Interviewer: The target is the phosphatase KdsC (3-deoxy-D-manno-octulosonate 8-phosphate phosphatase) from the FCB group: MAKRKDQIDNLAKKIKLLILDVDGVLTDNSLYLDDRGIESKKFNVVDGMGIWLAQKAKIEVALISGRPSKATEFRALHLKIKHVYLGELDKIRAYQKLKRNLNVKDEEIAFVGDDILDVPVLEQVGLPICVENANPEVKKFVKLVTKAKGGEGAVREVVEIILKAKRINPLEWVS

The starting design is a 65-residue minibinder: GFQRAMELMQELGDDALFEEFVRRFIPIMAKLDAAEGDASHQKYMDQFEALYAEYARIVEAKLAQ

Modelled complex:
């Protein structure tokens, strides 16, 4: 019989698309506003490297966020993320559009979320994931909880799990 | 803006056009990072919006063919 780790490896090796929530996943949920109402976000460069590794390994990366954000727009373009849905409260609509645009199946999709608005998508994907500090109710709907918190390398951790399951060693790219 | 341009580029699926768009975006971002004061900040925000509009028009023309 397969162990739980073998189950995760079997799911992770099928992944062609990694979908990420932004707030609470790529960030620590902090919102910085100045006196002019200008919003900024803190992104972790380790997660940025994780996204680069995924894309180099031919794993598509997408963002689905309920929050419109200039900081997120800039981060996405800096990381060359082609598939971005901001201000999307109905994440299932964005999810279905991604599946059609990329011609991928539920079993080929991983989603990393942190809160109850993510649950409808988490119930659909082949590899549902949440961050260590996610809403406790969300943890009931996932197969993997990261050790790292959102904004603190959780996305890098997910990418490394997927690459390891695919037997891809990123150290071979730095020669 | 941004969301409309991105949705149009996703619909078209032209990876080379997206890479060209990003290559035009990066220098504006570098100038924004170096900018001082609100007037310079708004100047570069206007350049981003112009870039988004330009590529939205390019994609709309390609989709209409």
């Amino acid at each position: 019989m397969a162990k739980r780790k073998d189950q995760i490896d079997n799911l992770a090796k099928k992944i062609k698309l990694l979908i990420l929530d932004v707030d609470g996943v790529l960030t620590d949920n902090s919102l910085y506003l100045d006196d002019r109402g200008i919003e900024s976000k803190k992104f972790n460069v380790v997660d940025g490297m994780g996204i680069w590794l995924a894309q180099k390994a031919k794993i598509e990366v997408a963002l689905i966020s309920g929050r419109p954000s200039k900081a997120t727009e800039f981060r996405a373009l800096h990381l060359k993320i082609k598939h971005v849905y901001l201000g999307e409260l109905d994440k299932i609509r964005a999810y279905q559009k991604l599946k059609r645009n990329l011609n991928v199946k539920d079993e080929e999709i991983a989603f990393v979320g942190d809160d109850i608005l993510d649950v409808p998508v988490l119930e659909q994907v082949g590899l549902p994931i949440c961050v260590e500090n996610a809403n406790p109710e969300v943890k009931k709907f996932v197969k993997l909880v990261t050790k790292a918190k959102g904004g603190e390398g959780a996305v890098r951790e997910v990418v490394e799990i997927i690459l390891k399951a695919k037997r891809i060693n990123p150290l071979e790219w730095v020669s | 803006g941004f969301q409309r341009a991105m949705e149009l580029m996703q619909e078209l699926g032209d990876d080379a056009l997206f890479e060209e768009f990003v290559r035009r975006f990066i220098p504006i971002m570098a100038k924004l990072d170096a900018a001082e004061g609100d007037a310079s900040h708004q100047k570069y925000m206007d350049q981003f919006e112009a870039l988004y509009a330009e590529y939205a028009r390019i994609v709309e023309a390609k989709l209409a063919q």

Where do they meet?

Designer: The binder's three helices face a target helix carrying Glu73, Phe74, Leu77 and His78, the following loop with Lys80 and Lys82, and a strand from His83 to Leu86. All structures and binding effects here are predictions, not experimental findings. Each mutant is built on and compared with the reference, the best design so far.

Interviewer: Should I prioritize F2H when choosing which binders to make?

Designer: No, predicted binding falls sharply. The binder's Phe2, in helix 1, rests against target Glu73, Leu77, Val84 and Leu86. With histidine, the binder has no reliable placement. A smaller, polar ring probably suits this largely hydrophobic patch poorly.

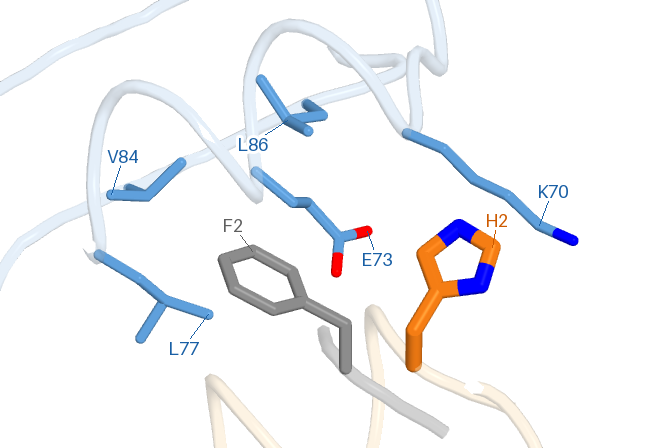
F2H beside target Glu73, Leu77, Val84 and Leu86, with the old side chain gray, the new one orange and target residues blue. In every panel, a dashed line is a polar contact in that particular model; a bond that most other predictions lack is treated as absent in the text.

Interviewer: What consequence does F2R have for binding?

Designer: Binding is predicted to become much weaker. Phe2's packing between the target's helix and strand gives way to an uncertain complex. Arginine would bring a charge among leucine and valine side chains, which is likely costly.

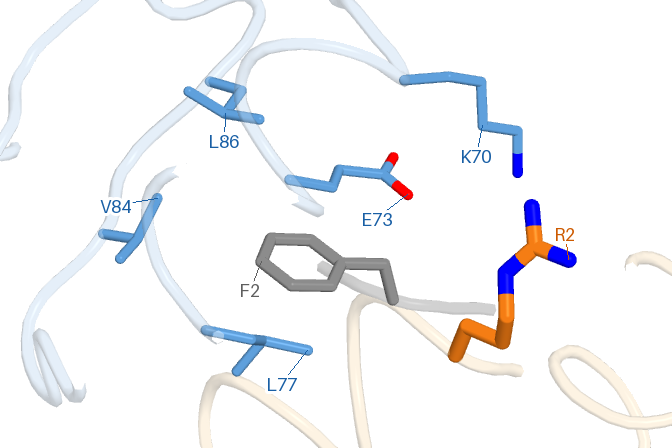
F2R overlaid on the reference pose, near target Glu73, Leu77, Val84 and Leu86.

Interviewer: Is the mutant with F18Y and F21A better, worse, or the same as the reference?

Designer: Far worse, by prediction. In binder helix 2, Phe18 and Phe21 both touch target Leu77, and Phe18 also lies along Lys80 and Lys82. The mutant cannot be placed with confidence. The added hydroxyl, the deleted ring, or both could be responsible.

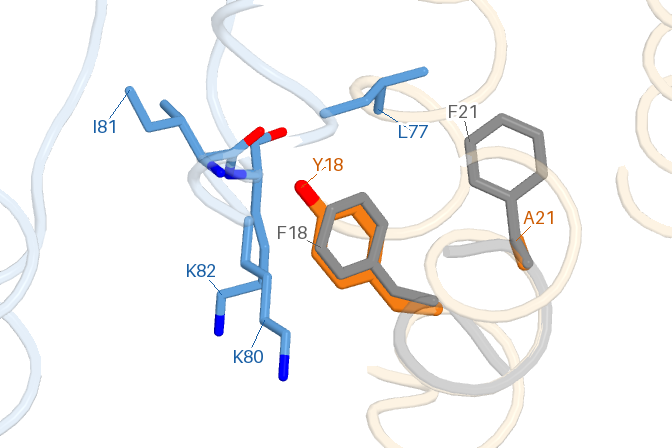
F18Y and F21A overlaid on the reference pose, near target Leu77, Lys80, Ile81 and Lys82.

Interviewer: True or false: Q3I strengthens binding.

Designer: False; computed binding gets much weaker. Gln3, in binder helix 1, hydrogen-bonds to the backbone of target Val84 and Leu86. Isoleucine's side chain cannot pair with a strand's polar edge, which may explain why no dependable complex emerges.

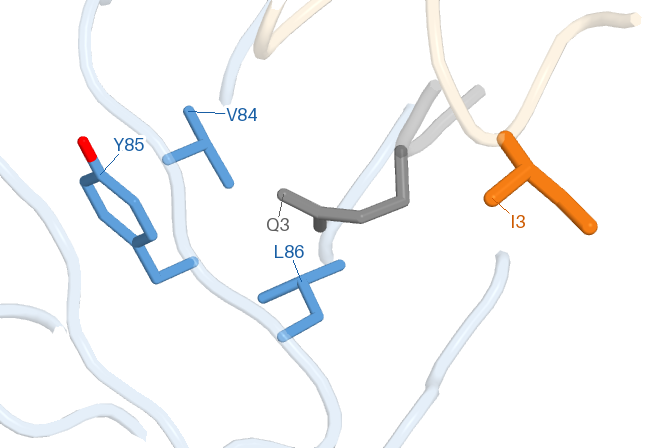
Q3I overlaid on the reference pose, beside target Val84, Tyr85 and Leu86.

Interviewer: Does D38P render the binder less effective?

Designer: No, it is predicted to be about equally effective, so the reference stays. Asp38, in binder helix 3, forms a salt bridge with target Arg36, which proline only grazes. Elsewhere, binder Glu19 gains a salt bridge to target Lys80, and binder Gln10 trades its hydrogen bond to the Lys82 backbone for one to His83. Some packing on target Val84 and Tyr85 is lost. These shifts may cancel, or the Arg36 bridge may matter little.

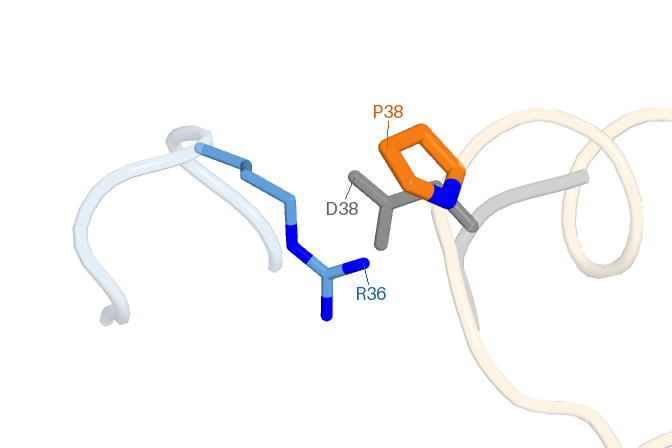
D38P beside target Arg36.

Interviewer: Should M29S be avoided?

Designer: No, it boosts predicted binding. Met29, in binder helix 2, leans on target Phe74. Serine instead hydrogen-bonds to target His78, and binder Phe25 gains packing against that histidine. A small polar side chain seems to suit His78, while other binder residues still cover Phe74. This mutant becomes the reference.

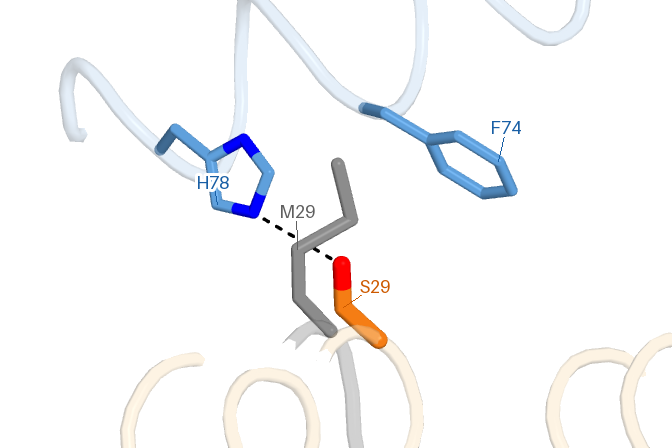
M29S beside target Phe74 and His78.

Interviewer: Should I prioritize E7W together with Q10W?

Designer: No, expected binding drops steeply. In the reference's helix 1, Glu7 touches target Tyr85 and pairs with Lys97, while Gln10 hydrogen-bonds to target Tyr85 and sits against His83 and Asn101. With both tryptophans, the binding arrangement is unresolved. Crowding or lost polar contacts could explain this, and neither mutation can be singled out.

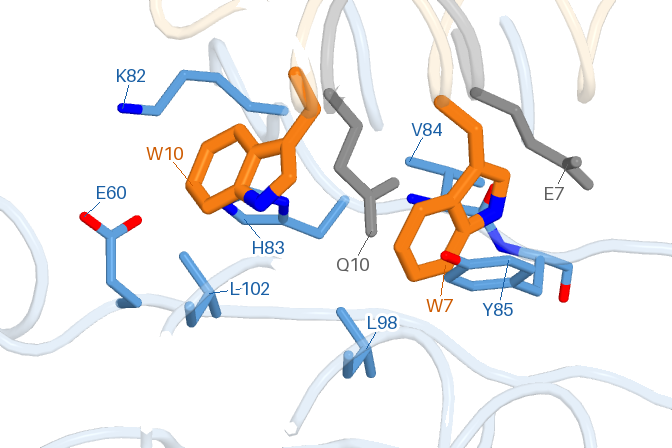
E7W and Q10W overlaid on the reference pose, near target His83, Tyr85 and Leu98.

Interviewer: What consequence do E7D and Q10E have together?

Designer: Modelled binding becomes stronger. Binder Asp7 keeps the salt bridge to target Lys97 but gives up packing on Tyr85. Binder Glu10 retains glutamine's packing and its hydrogen bond to Tyr85, and adds hydrogen bonds to target His83 and Asn101. A carboxylate appears well matched to these donors, though the credit belongs to the pair. Both mutations join M29S in the reference.

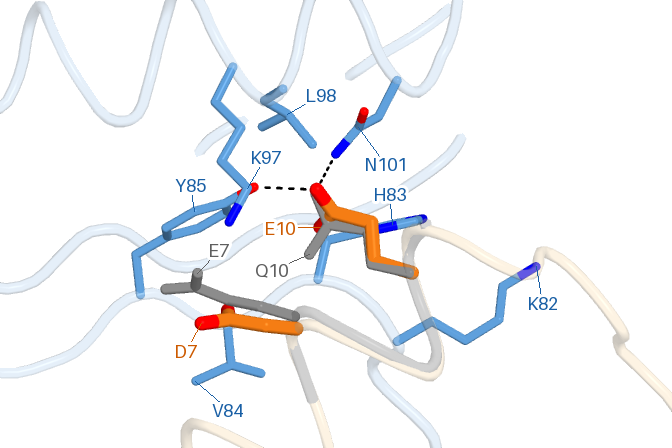
E7D and Q10E near target His83, Tyr85, Lys97 and Asn101.

Interviewer: Is M6R with F25Y better, worse, or the same as the reference?

Designer: Much worse, in the predictions. Binder Met6 nestles against target Leu77, Lys82 and Val84, and binder Phe25 against Phe74, Leu77 and His78. The mutant has no trustworthy bound structure. Both mutations add polarity to packed positions, and arginine might also repel Lys82, but their effects cannot be separated.

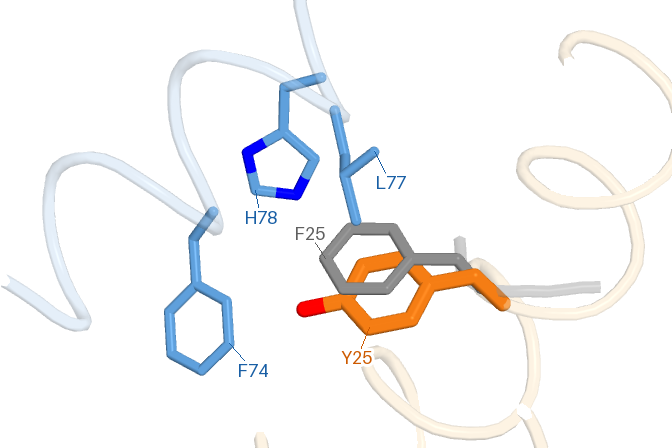
F25Y overlaid on the reference pose, near target Phe74, Leu77 and His78.

Interviewer: True or false: F2L strengthens binding.

Designer: False; predicted binding gets far weaker, and the binder's position becomes uncertain. Leucine is hydrophobic, so polarity alone cannot explain the results at binder position 2. Reaching from target Glu73 and Leu77 across to Val84 and Leu86 may take phenylalanine's broad, flat ring.

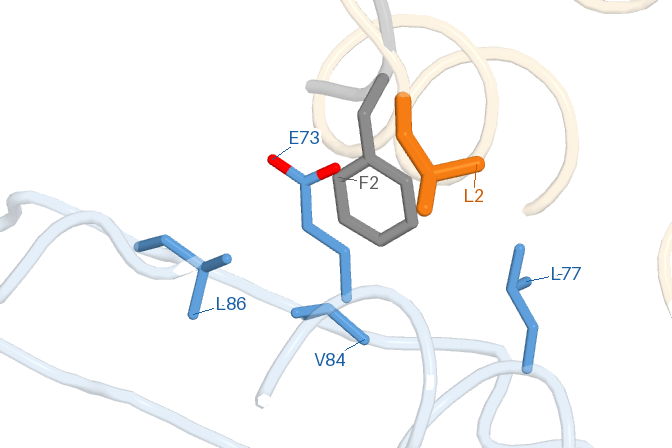
F2L overlaid on the reference pose, near target Glu73, Leu77, Val84 and Leu86.

Interviewer: Does F48I render the binder less effective?

Designer: No, it is computed to be more effective. In binder helix 3, isoleucine touches target Phe74 just as Phe48 does. New packing appears between binder Val22 and target Leu77, and between binder Met45 and target Lys70. The smaller side chain may let the helices settle closer, although binder Glu49 also approaches the like-charged target Glu73. F48I is carried into the reference.

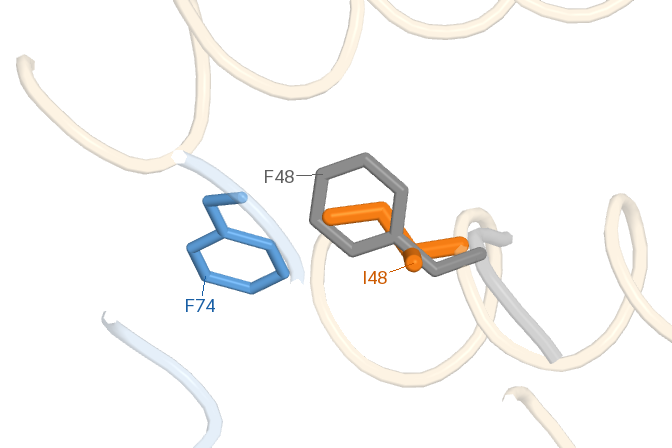
F48I beside target Phe74.

Interviewer: Should M6Y be avoided?

Designer: Yes, predicted binding drops. In binder helix 1, tyrosine keeps methionine's contacts with target Leu77, Lys82 and Val84 and adds a hydrogen bond to the Ile81 backbone. Binder Val22 also reaches target Lys80. However, binder Phe18 loses its packing on target Leu77 and Ile81. The bulky ring may displace its neighbor, costing more than the new contacts return.

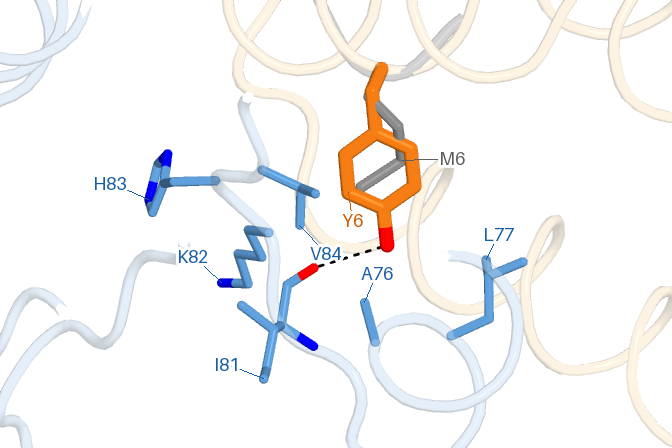
M6Y among target Leu77, Ile81, Lys82 and Val84.

Interviewer: Should I prioritize V59P?

Designer: There is no particular reason to; expected binding is about unchanged, and the reference stays. Neither valine nor proline makes lasting contact with the target from this spot in helix 3. Binder Val22 loses its packing on target Leu77, while binder Glu49 moves away from target Glu73, possibly offsetting effects. Proline generally strains helices, so this result need not mean the fold is unharmed.

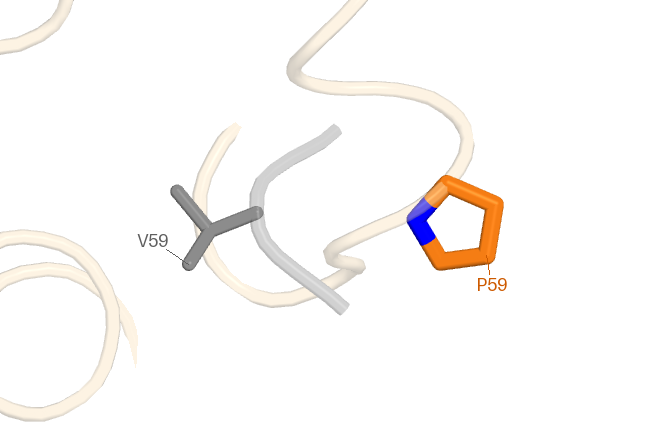
V59P with the reference binder overlaid on the mutant's pose and no target residue near enough to draw.

Interviewer: What consequence does Y52A have for binding?

Designer: Modelled binding becomes far weaker. Tyr52, in binder helix 3, hydrogen-bonds to target Glu73 and lies against Leu77. Alanine has neither hydroxyl nor ring, and no convincing complex is predicted. Tyrosine probably fits because it serves a charged and a hydrophobic neighbor at once.

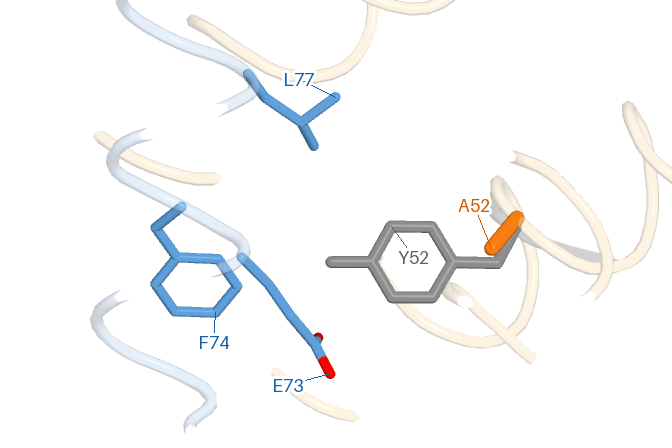
Y52A near target Glu73, Phe74 and Leu77.

Interviewer: Is F2I better, worse, or the same as the reference?

Designer: It is predicted to be far worse. Where binder Phe2 covers target Glu73, Leu77, Val84 and Leu86, isoleucine leaves the docking undefined. Taken with histidine, arginine and leucine, this suggests the patch needs a side chain that is both aromatic and nonpolar.

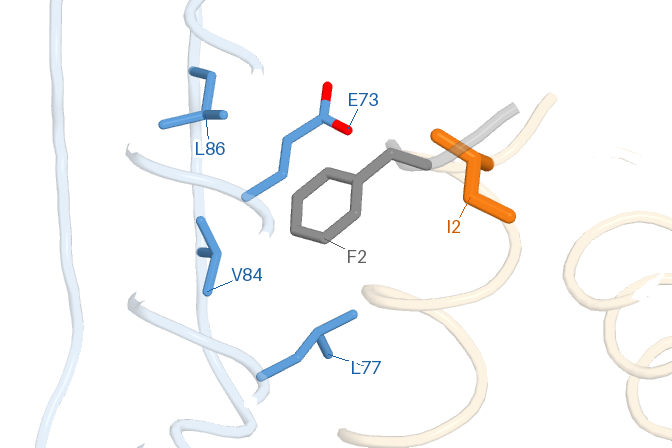
F2I overlaid on the reference pose, near target Glu73, Leu77, Val84 and Leu86.

Interviewer: True or false: E10R strengthens binding.

Designer: False; computed binding gets much weaker. Binder Arg10 still touches target His83 and Tyr85 and hydrogen-bonds to the latter, but glutamate's bonds to His83 and Asn101 are gone. Binder Asp7 also loses its salt bridge to target Lys97, and binder Met6 its contact with Val84. A long, positive side chain near Lys97 plausibly unsettles this polar network.

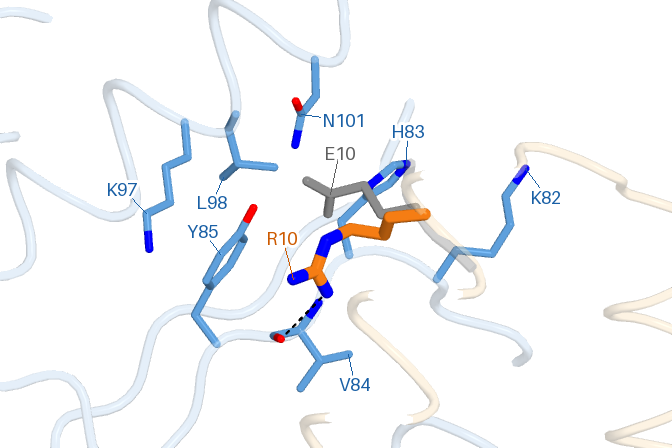
E10R near target His83, Tyr85, Lys97 and Asn101.

Interviewer: Which design ranks best overall?

Designer: The one carrying E7D, Q10E, M29S and F48I. It is predicted to bind far better than the start, with a confidently modelled interface: GFQRAMDLMEELGDDALFEEFVRRFIPISAKLDAAEGDASHQKYMDQIEALYAEYARIVEAKLAQ

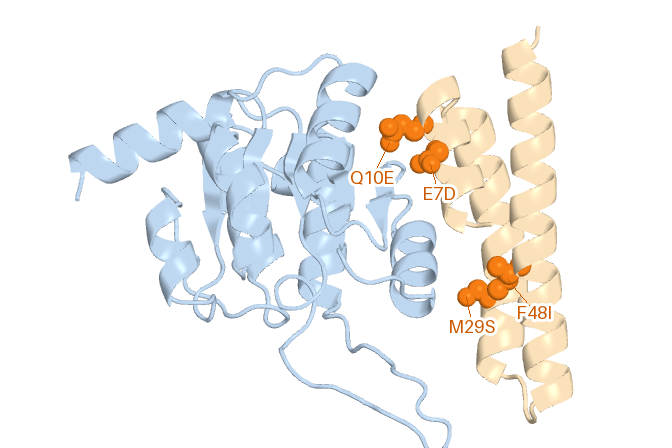
The final complex, with the target pale blue, the binder pale orange and side chains that differ from the start as orange spheres.

Interviewer: What does this target want from a binder?

Designer: The predictions favor a hydrophobic center over target Phe74, Leu77, Val84 and Leu86. On the binder, that means phenylalanine at position 2, flexible methionine at 6, isoleucine over phenylalanine at 48, and tyrosine at 52, which also bonds to target Glu73. Binder Phe18, Phe21 and Phe25 look worth keeping, though the evidence comes only from double mutants.

Around that center, they favor matched polar groups: binder Gln3 for the target's strand backbone, Ser29 for target His78, and the acidic pair Asp7 and Glu10 for target Lys97, His83, Tyr85 and Asn101. Binder positions 38 and 59 appear more forgiving.

They argue against replacing the binder's Phe2, removing Gln3's amide, truncating Tyr52, putting tyrosine at 6 or arginine at 10, and placing tryptophans at both 7 and 10.